Reading a minibinder interface on a Bacteroidales capsular polysaccharide biosynthesis protein

The surface this minibinder covers is a patch of beta strands rich in valine, leucine and isoleucine, bordered by loops and helices that carry several lysines and a few acidic residues. It belongs to a capsular polysaccharide biosynthesis protein from Bacteroidales. The binder has 80 residues and three helices.

Target sequence: MKKDLKICCISSHGGHLHEMMGAMEGIKGNIVWLTHKTKASQVTLEGKPHHFILDPNVSKIKFGINTFQALWYLILERPKVIVSTGSGIALPMMLLGKYLFRSKLVFVESAAMVVQPSKTGRAIYKYCDLFLIQWESLRKFYPNAKFVGIL

Starting binder: QKLFTGESRERRLALARALYRRVKREGMTHFEAAQLAFDVLRALGFSDEDALLFAILHAAFVKEMRREDRRRALARGEPP

Structure prediction before any mutation:
Amino acid sequence: MKKDLKICCISSHGGHLHEMMGAMEGIKGNIVWLTHKTKASQVTLEGKPHHFILDPNVSKIKFGINTFQALWYLILERPKVIVSTGSGIALPMMLLGKYLFRSKLVFVESAAMVVQPSKTGRAIYKYCDLFLIQWESLRKFYPNAKFVGIL
Amino acid sequence: QKLFTGESRERRLALARALYRRVKREGMTHFEAAQLAFDVLRALGFSDEDALLFAILHAAFVKEMRREDRRRALARGEPP
């Protein structure tokens, strides 16, 4: 894979971050990781190209800050592909990336979403160029999704 | 060509299965399988972005196919 093909991978910390790293296993592109700053995420991302971005936690003010940070990181990184496993932390970056920077979008519904789709997944599904589900039971919500089993 | 439109789902799956047969035959690592998928699409004239999306899909597909092959082997009473 080309080293100049910039990829931004953005998710909530913890399980979402680990799922995203699992989904990108074997992908040797120019990856920059973005997540919420915690002690754990700092350890996990040590030695990897990364930025920290505010998790909006459904706060309108925090969504505003997250959106500004997303725009700033999109200007800096200019990614061709944006990958996310969720959650709301990723939504402004994915939408801004698609429409202002012409980025391709990949979304992976979390393994925790067995029978009900996530809010973020429902919001972003029709904008995604590749949409992955870990449970086939979600097919009725995401007809064109690709079932990949548990990552 | 647009690989990720809704109407090309069957083409994506057919290509993914063909590539998995090669991955299995040659004993490829997960990294080698993802790289193969990328290189094949680039050779077919797809953009870097679309080749990367397919590499992501194929890497996940290989994991699921290996699980499925293990399940089928167990159902026939073969060792895992």

Every structure here is computed, and every binding change reflects a model's judgement of the interface, not a measurement. Each design adds one or two binder substitutions to the parent, meaning the best design so far, and is ranked against it.

Design 1: is the effect of p.Leu52Tyr with p.Arg67Val on affinity positive, negative or null?

Prediction: strongly negative, so the start remains the parent. Binder Leu52, on helix 3, nestles among target Leu5, Ile7 and Val81, while binder Arg67 hydrogen-bonds to the backbone of target Ile150. The variant cannot be placed reliably. Tyrosine may be too bulky for that greasy spot, but the two effects are not separated.

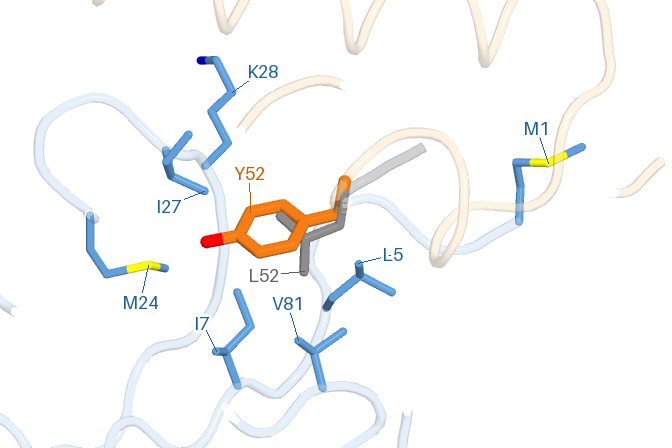
The p.Leu52Tyr site with target Leu5, Ile7 and Val81, showing the old side chain in gray, the new in orange and target residues in blue. Here and below, any dashes link polar atoms that lie close in one sampled model; the discussion ignores those that don't recur across predictions.

Design 2: after p.Phe38Tyr, does the binder attach better?

Prediction: no, far less well, and the parent stays. Binder Phe38, on helix 2, rests against target Met1. Tyrosine adds only a hydroxyl, yet the model finds no convincing bound arrangement. The contacts do not explain so large a drop.

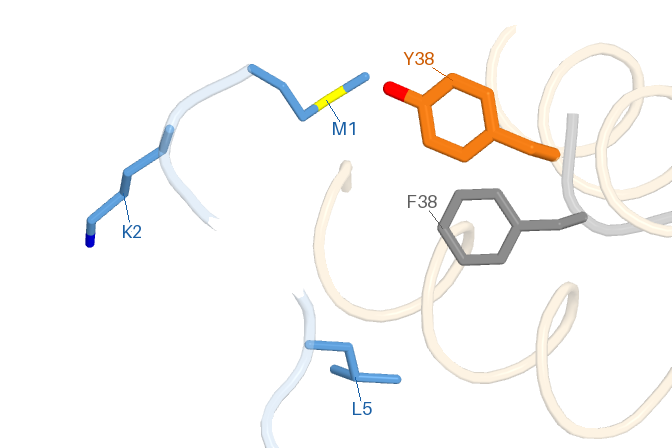
The p.Phe38Tyr site with target Met1, Lys2 and Leu5.

Design 3: what does p.Arg12Leu do to the strength of the complex?

Prediction: it strengthens it, and this becomes the parent. Binder Arg12, on helix 1, holds its positive charge close to target Lys146. Leucine only grazes that lysine, so relief from repulsion is the likely benefit. Binder Phe4 also gains a backbone hydrogen bond to the lysine, and binder Arg9 comes to rest against it.

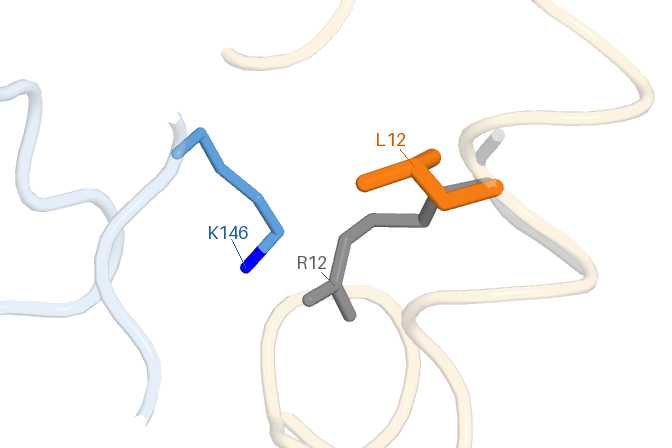
The p.Arg12Leu site with target Lys146.

Design 4: what are p.Leu53Pro and p.Ala59Ser likely to do to binding?

Prediction: diminish it sharply, so neither is kept. Binder Leu53 lies against target Val81, Lys104, Val106, Asp129 and Leu130, whereas binder Ala59 hardly reaches target Glu25. No dependable complex emerges. Proline probably disrupts helix 3 while removing a well-seated side chain, though it is not tested alone.

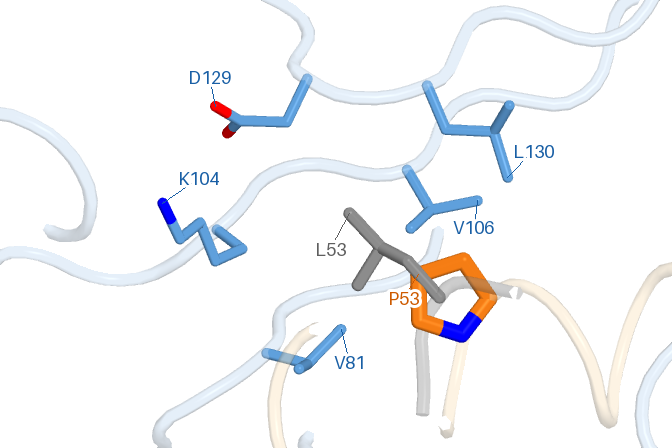
The p.Leu53Pro site with target Val81, Lys104, Val106 and Leu130.

Design 5: if the binder carried p.Phe31Glu and p.Glu64Tyr, would binding get stronger?

Prediction: yes, and both carry forward. On binder helix 2, Glu31 gives up phenylalanine's contact with target Gly26 but forms a salt bridge with target Lys28. On binder helix 3, Tyr64 spreads across target Phe147, Val148 and Gly149, where glutamate meets only the valine. Either the charge pairing or the broader packing could account for the gain.

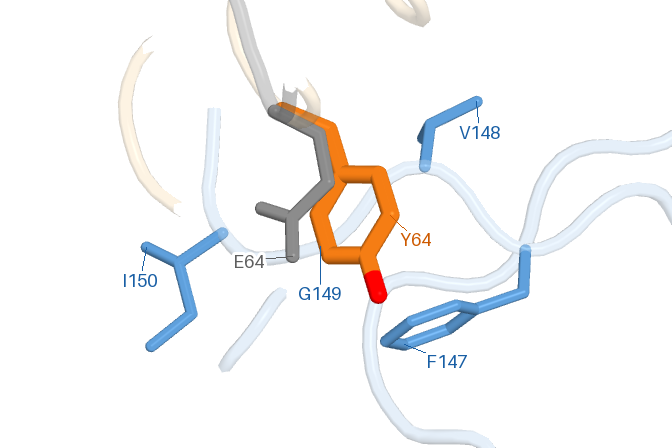
The p.Glu64Tyr site with target Phe147, Val148 and Gly149.

Design 6: which binds more strongly, the parent or a variant with p.Ala60Asp and p.Lys63Ala?

Prediction: the parent, by a wide margin. Binder Asp60 touches more than alanine does, but puts a charge among nonpolar target Ala23, Val148 and Leu151. Removing binder Lys63 also costs a salt bridge to target Glu25 and a hydrogen bond to the backbone of target Gly22. Both changes plausibly hurt.

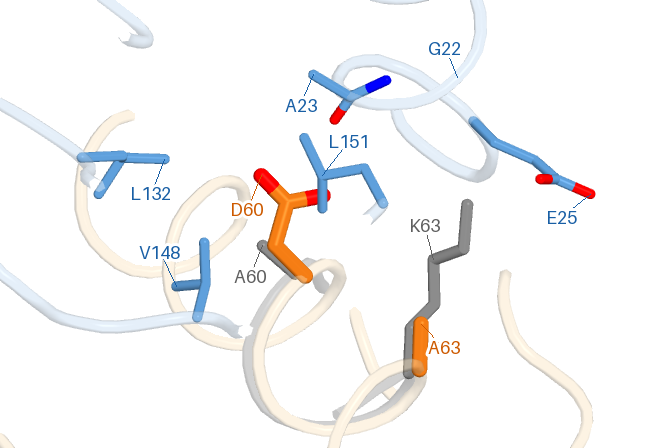
The p.Ala60Asp and p.Lys63Ala sites with target Gly22, Ala23, Glu25, Val148 and Leu151.

Design 7: is the effect of p.Ile56Val on affinity positive, negative or null?

Prediction: null, so isoleucine stays. The shorter binder Val56 still meets target Met24 and Ile27 but no longer reaches target Val106, a contact that appears dispensable.

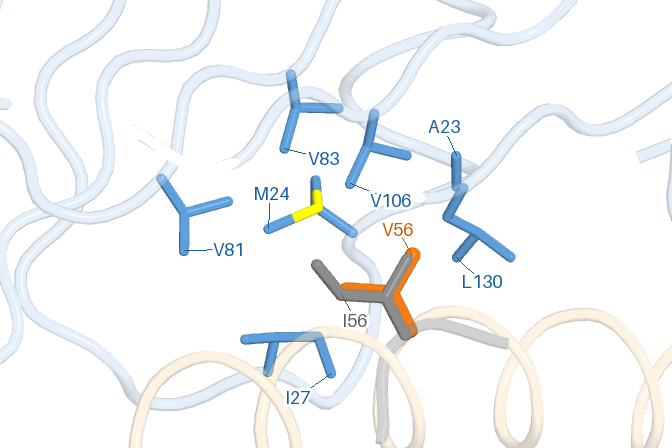
The p.Ile56Val site with target Met24, Ile27 and Val106.

Design 8: does p.Asp48Phe help the binder attach?

Prediction: no, it attaches much less well and is dropped. Binder Asp48, early in helix 3, touches target Leu5 and forms a salt bridge with target Lys2. With phenylalanine, the binder's placement becomes uncertain. Losing the charge pair, or crowding the site with a ring, could be responsible.

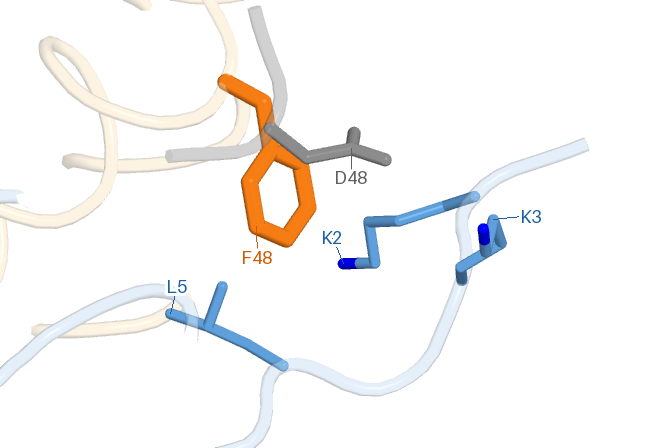
The p.Asp48Phe site with target Lys2, Lys3 and Leu5.

Design 9: what do p.Arg9Val and p.Phe38Trp do to the strength of the complex?

Prediction: they weaken it, and the parent stands. Binder Val9 removes a positive charge near target Arg139 and Lys146 but loses touch with target Asn144. Binder Trp38 keeps target Met1 while trading target Leu5 for Lys2. That lost hydrophobic contact may outweigh any electrostatic relief, although neither substitution is isolated.

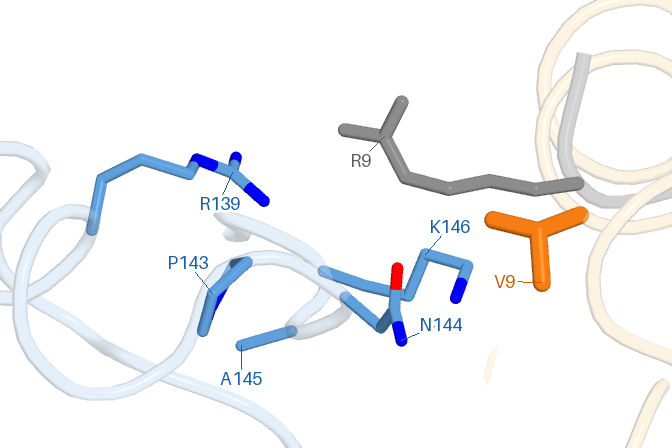
The p.Arg9Val site with target Arg139, Asn144 and Lys146.

Design 10: what are p.Gln35Asp and p.Tyr64Phe likely to do to binding?

Prediction: likely nothing, and neither is kept. Binder position 35 exchanges a hydrogen bond to the backbone of target Met1 for a salt bridge with target Lys28. Binder Phe64 covers the same residues as tyrosine, suggesting that the ring matters more than its hydroxyl.

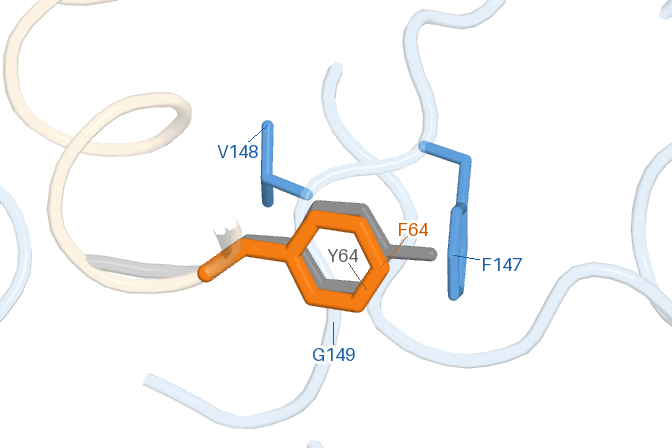
The p.Tyr64Phe site with target Phe147, Val148 and Gly149.

Design 11: would binding get stronger with p.Leu57Tyr?

Prediction: yes, and this is the new parent. Binder Leu57, on helix 3, contacts target Leu130 and Lys146. Tyrosine keeps both and extends to target Leu132 and Val148, so its larger ring probably covers hydrophobic surface that leucine leaves open.

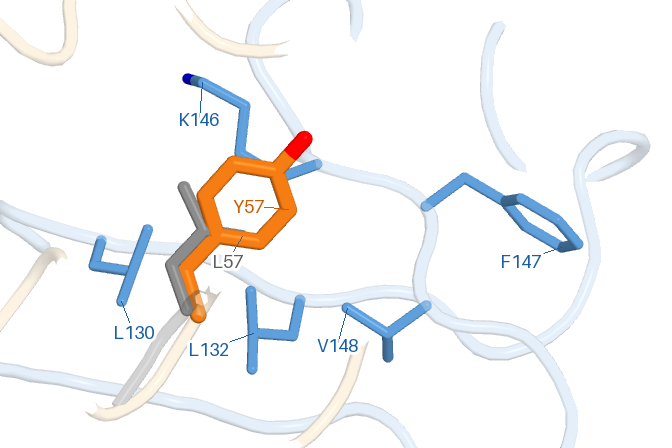
The p.Leu57Tyr site with target Leu130, Leu132, Lys146 and Val148.

Design 12: ranking p.Phe38Ile against the parent, which binds more strongly?

Prediction: the parent. Binder Phe38 leans on target Met1 and Leu5, whereas isoleucine makes no lasting contact. Along the same helix, binder His30 also loses its hold on target Glu25. Being hydrophobic seems insufficient here without the ring's reach.

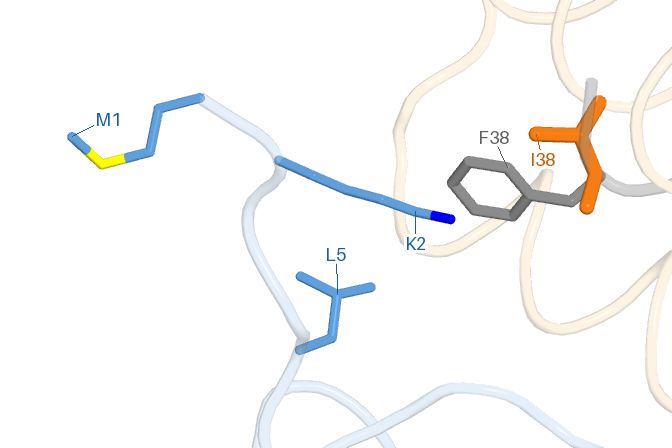
The p.Phe38Ile site with target Met1, Lys2 and Leu5.

Design 13: is the effect of p.Thr5Phe with p.Leu53Met positive, negative or null?

Prediction: null, leaving the parent unchanged. In the binder's opening loop, Phe5 settles against target Asn144, which threonine only brushes. Binder Met53 keeps leucine's partners except target Val81, and binder Asp50 loses its salt bridge to target Lys104. Small gains and losses may cancel.

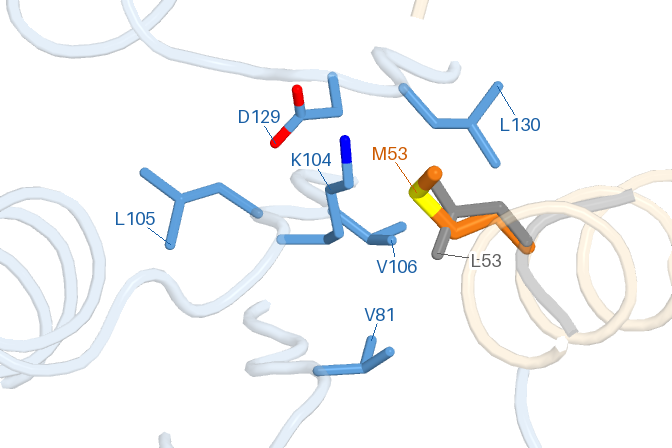
The p.Leu53Met site with target Val81, Lys104, Val106 and Leu130.

Design 14: after p.Phe38Tyr and p.Ala75Arg, does the binder attach better?

Prediction: no, about as before, and neither is kept. Binder Tyr38 retains target Met1 but not Leu5, and binder position 75 has no stable partner either way. The same tyrosine fares far worse in design 2. Perhaps the improved parent tolerates it, though a contribution from binder Arg75 cannot be excluded.

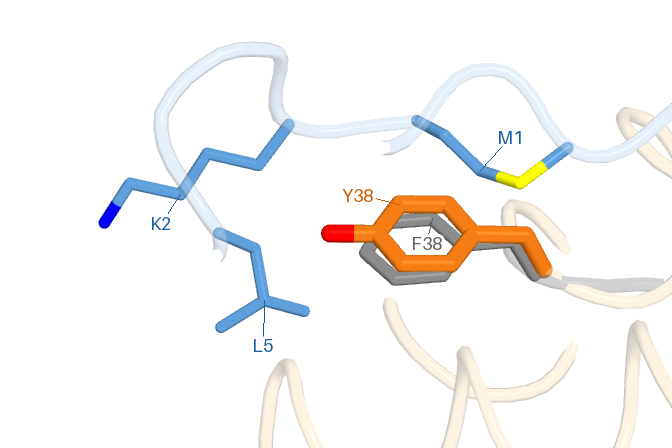
The p.Phe38Tyr site beside target Met1, Lys2 and Leu5.

Design 15: what do p.Arg9Phe and p.Ala59Phe do to the strength of the complex?

Prediction: nothing notable, so the parent stays. Binder Phe9 removes the like charge near target Arg139, and binder Phe59 reaches target Ala23, Glu25 and Gly26. Meanwhile binder His30 loses its contact and hydrogen bond with that glutamate, so the added packing may merely replace what is lost.

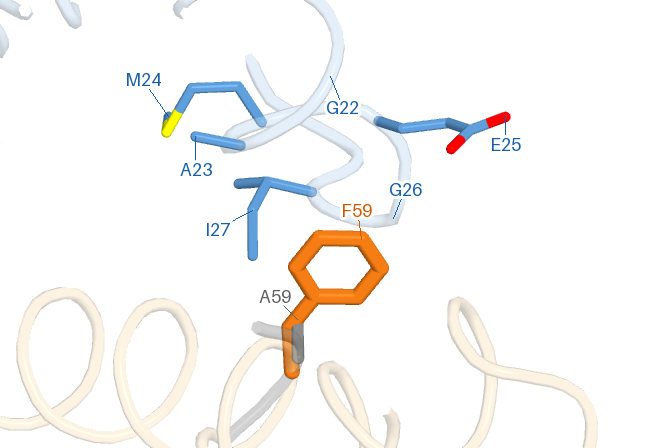
The p.Ala59Phe site with target Ala23, Glu25 and Gly26.

Design 16: what is p.Arg9Asn likely to do to binding?

Prediction: likely nothing, and arginine stays. Binder Asn9 hydrogen-bonds to target Lys146 and the backbone of target Pro143, shedding both the repulsion and the contact with target Arg139. The new bonds may do little more than replace bonds to water.

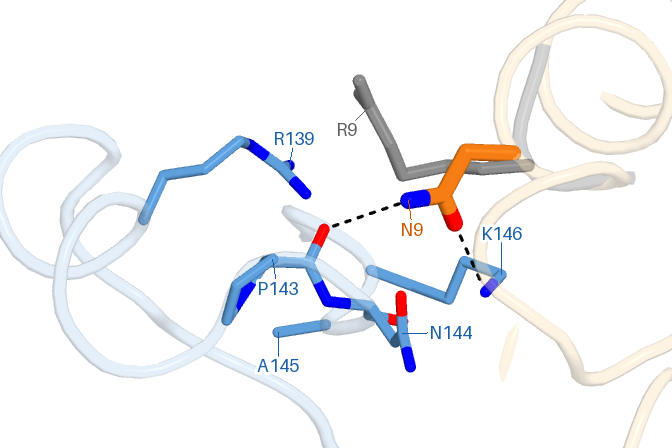
The p.Arg9Asn site with target Arg139, Pro143 and Lys146.

Design 17: if the binder carried p.Leu12Asp and p.His30Leu, would binding get stronger?

Prediction: yes, and this becomes the parent. Binder Asp12 forms a salt bridge with target Lys146, which leucine scarcely reaches. Binder Leu30 stays against target Glu25 without histidine's hydrogen bond to its backbone, and binder Tyr57 slips off target Leu132. The new charge pair is an appealing explanation, consistent with design 3, but the gain belongs to the substitutions jointly.

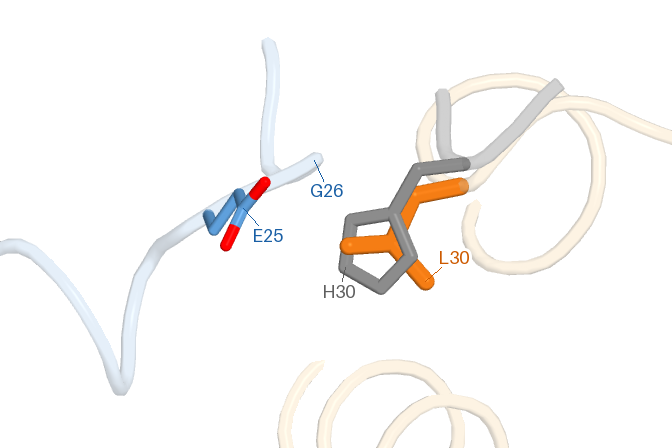
The p.His30Leu site with target Glu25 and Gly26.

Design 18: which binds more strongly, the parent or a variant with p.Ala60Val and p.Arg67Val?

Prediction: they look equivalent, so the parent remains. Binder Val60 adds contacts with target Ala23 and Leu151, while binder Val67 gives up the hydrogen bond to target Ile150. These may offset each other. Tolerance of p.Arg67Val here also points toward p.Leu52Tyr as the larger problem in design 1.

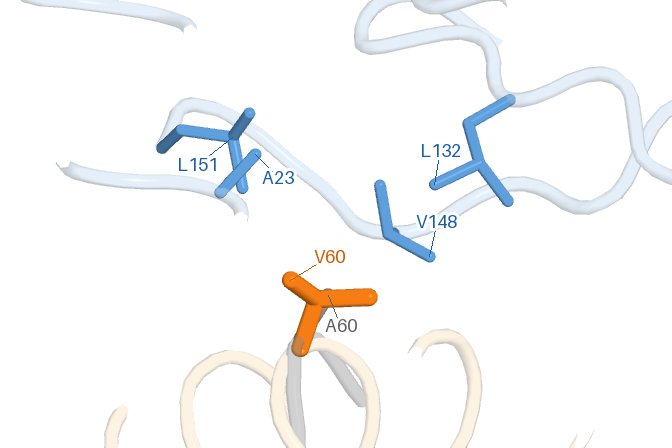
The p.Ala60Val site with target Ala23, Val148 and Leu151.

Design 19: is the effect of p.Asp12Met with p.Gln35Leu on affinity positive, negative or null?

Prediction: negative, and neither is kept. Binder Met12 cannot form the salt bridge with target Lys146, and binder Leu35 loses the hydrogen bond to the backbone of target Met1. Each only skims its target neighbour, so polar interactions seem to be surrendered for little packing in return.

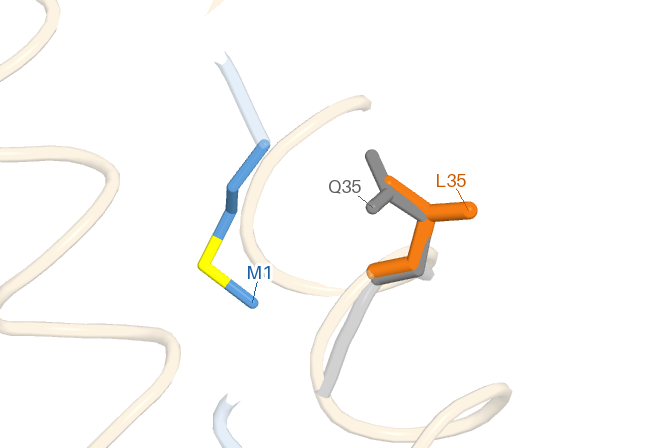
The p.Gln35Leu site with target Met1.

The best design overall is design 17, which has a confidently modelled interface and is predicted to bind far better than the start. Relative to the start, it carries p.Arg12Asp, p.His30Leu, p.Phe31Glu, p.Leu57Tyr and p.Glu64Tyr.

Final binder: QKLFTGESRERDLALARALYRRVKREGMTLEEAAQLAFDVLRALGFSDEDALLFAIYHAAFVKYMRREDRRRALARGEPP

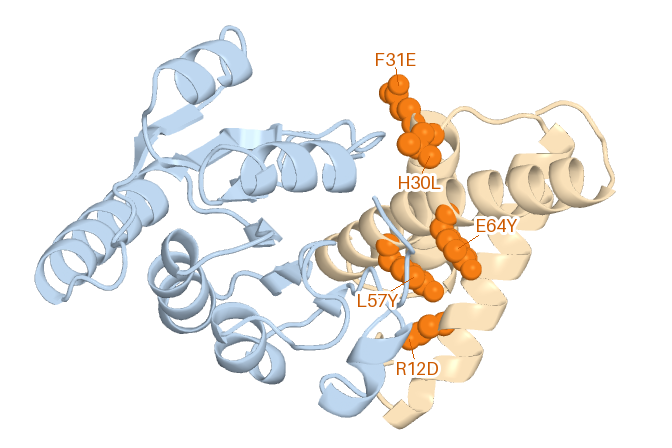
The whole final complex, with the target in pale blue, the binder in pale orange and side chains that differ from the start as orange spheres.

So what does this target want? The predictions favor a hydrophobic face on binder helix 3, with Leu52, Leu53 and Ile56 covering the target's strands and neighbouring nonpolar residues. Conservative changes such as methionine at 53 or valine at 56 appear tolerated. Farther along that helix, the predictions favor tyrosine at 57, probably an aromatic ring at 64, and a small nonpolar residue at 60, all gathered around target Val148. On binder helix 2, phenylalanine is the most dependable choice at 38, against target Met1 and Leu5.

Around that core, the predictions favor complementary charges: acidic binder residues at 12, 31 and 48 facing target Lys146, Lys28 and Lys2, and binder Lys63 facing target Glu25. Much of this evidence comes from paired substitutions, and in the final model binder Glu31 touches its lysine without a salt bridge. Binder position 9 seems permissive, while 35 may prefer a polar side chain.

The predictions argue against a positive charge at binder position 12, a ring in place of the acid at 48, and isoleucine at 38. With less certainty, because each comes with a second change, they also disfavor tyrosine at 52, proline at 53, tryptophan at 38 and aspartate at 60.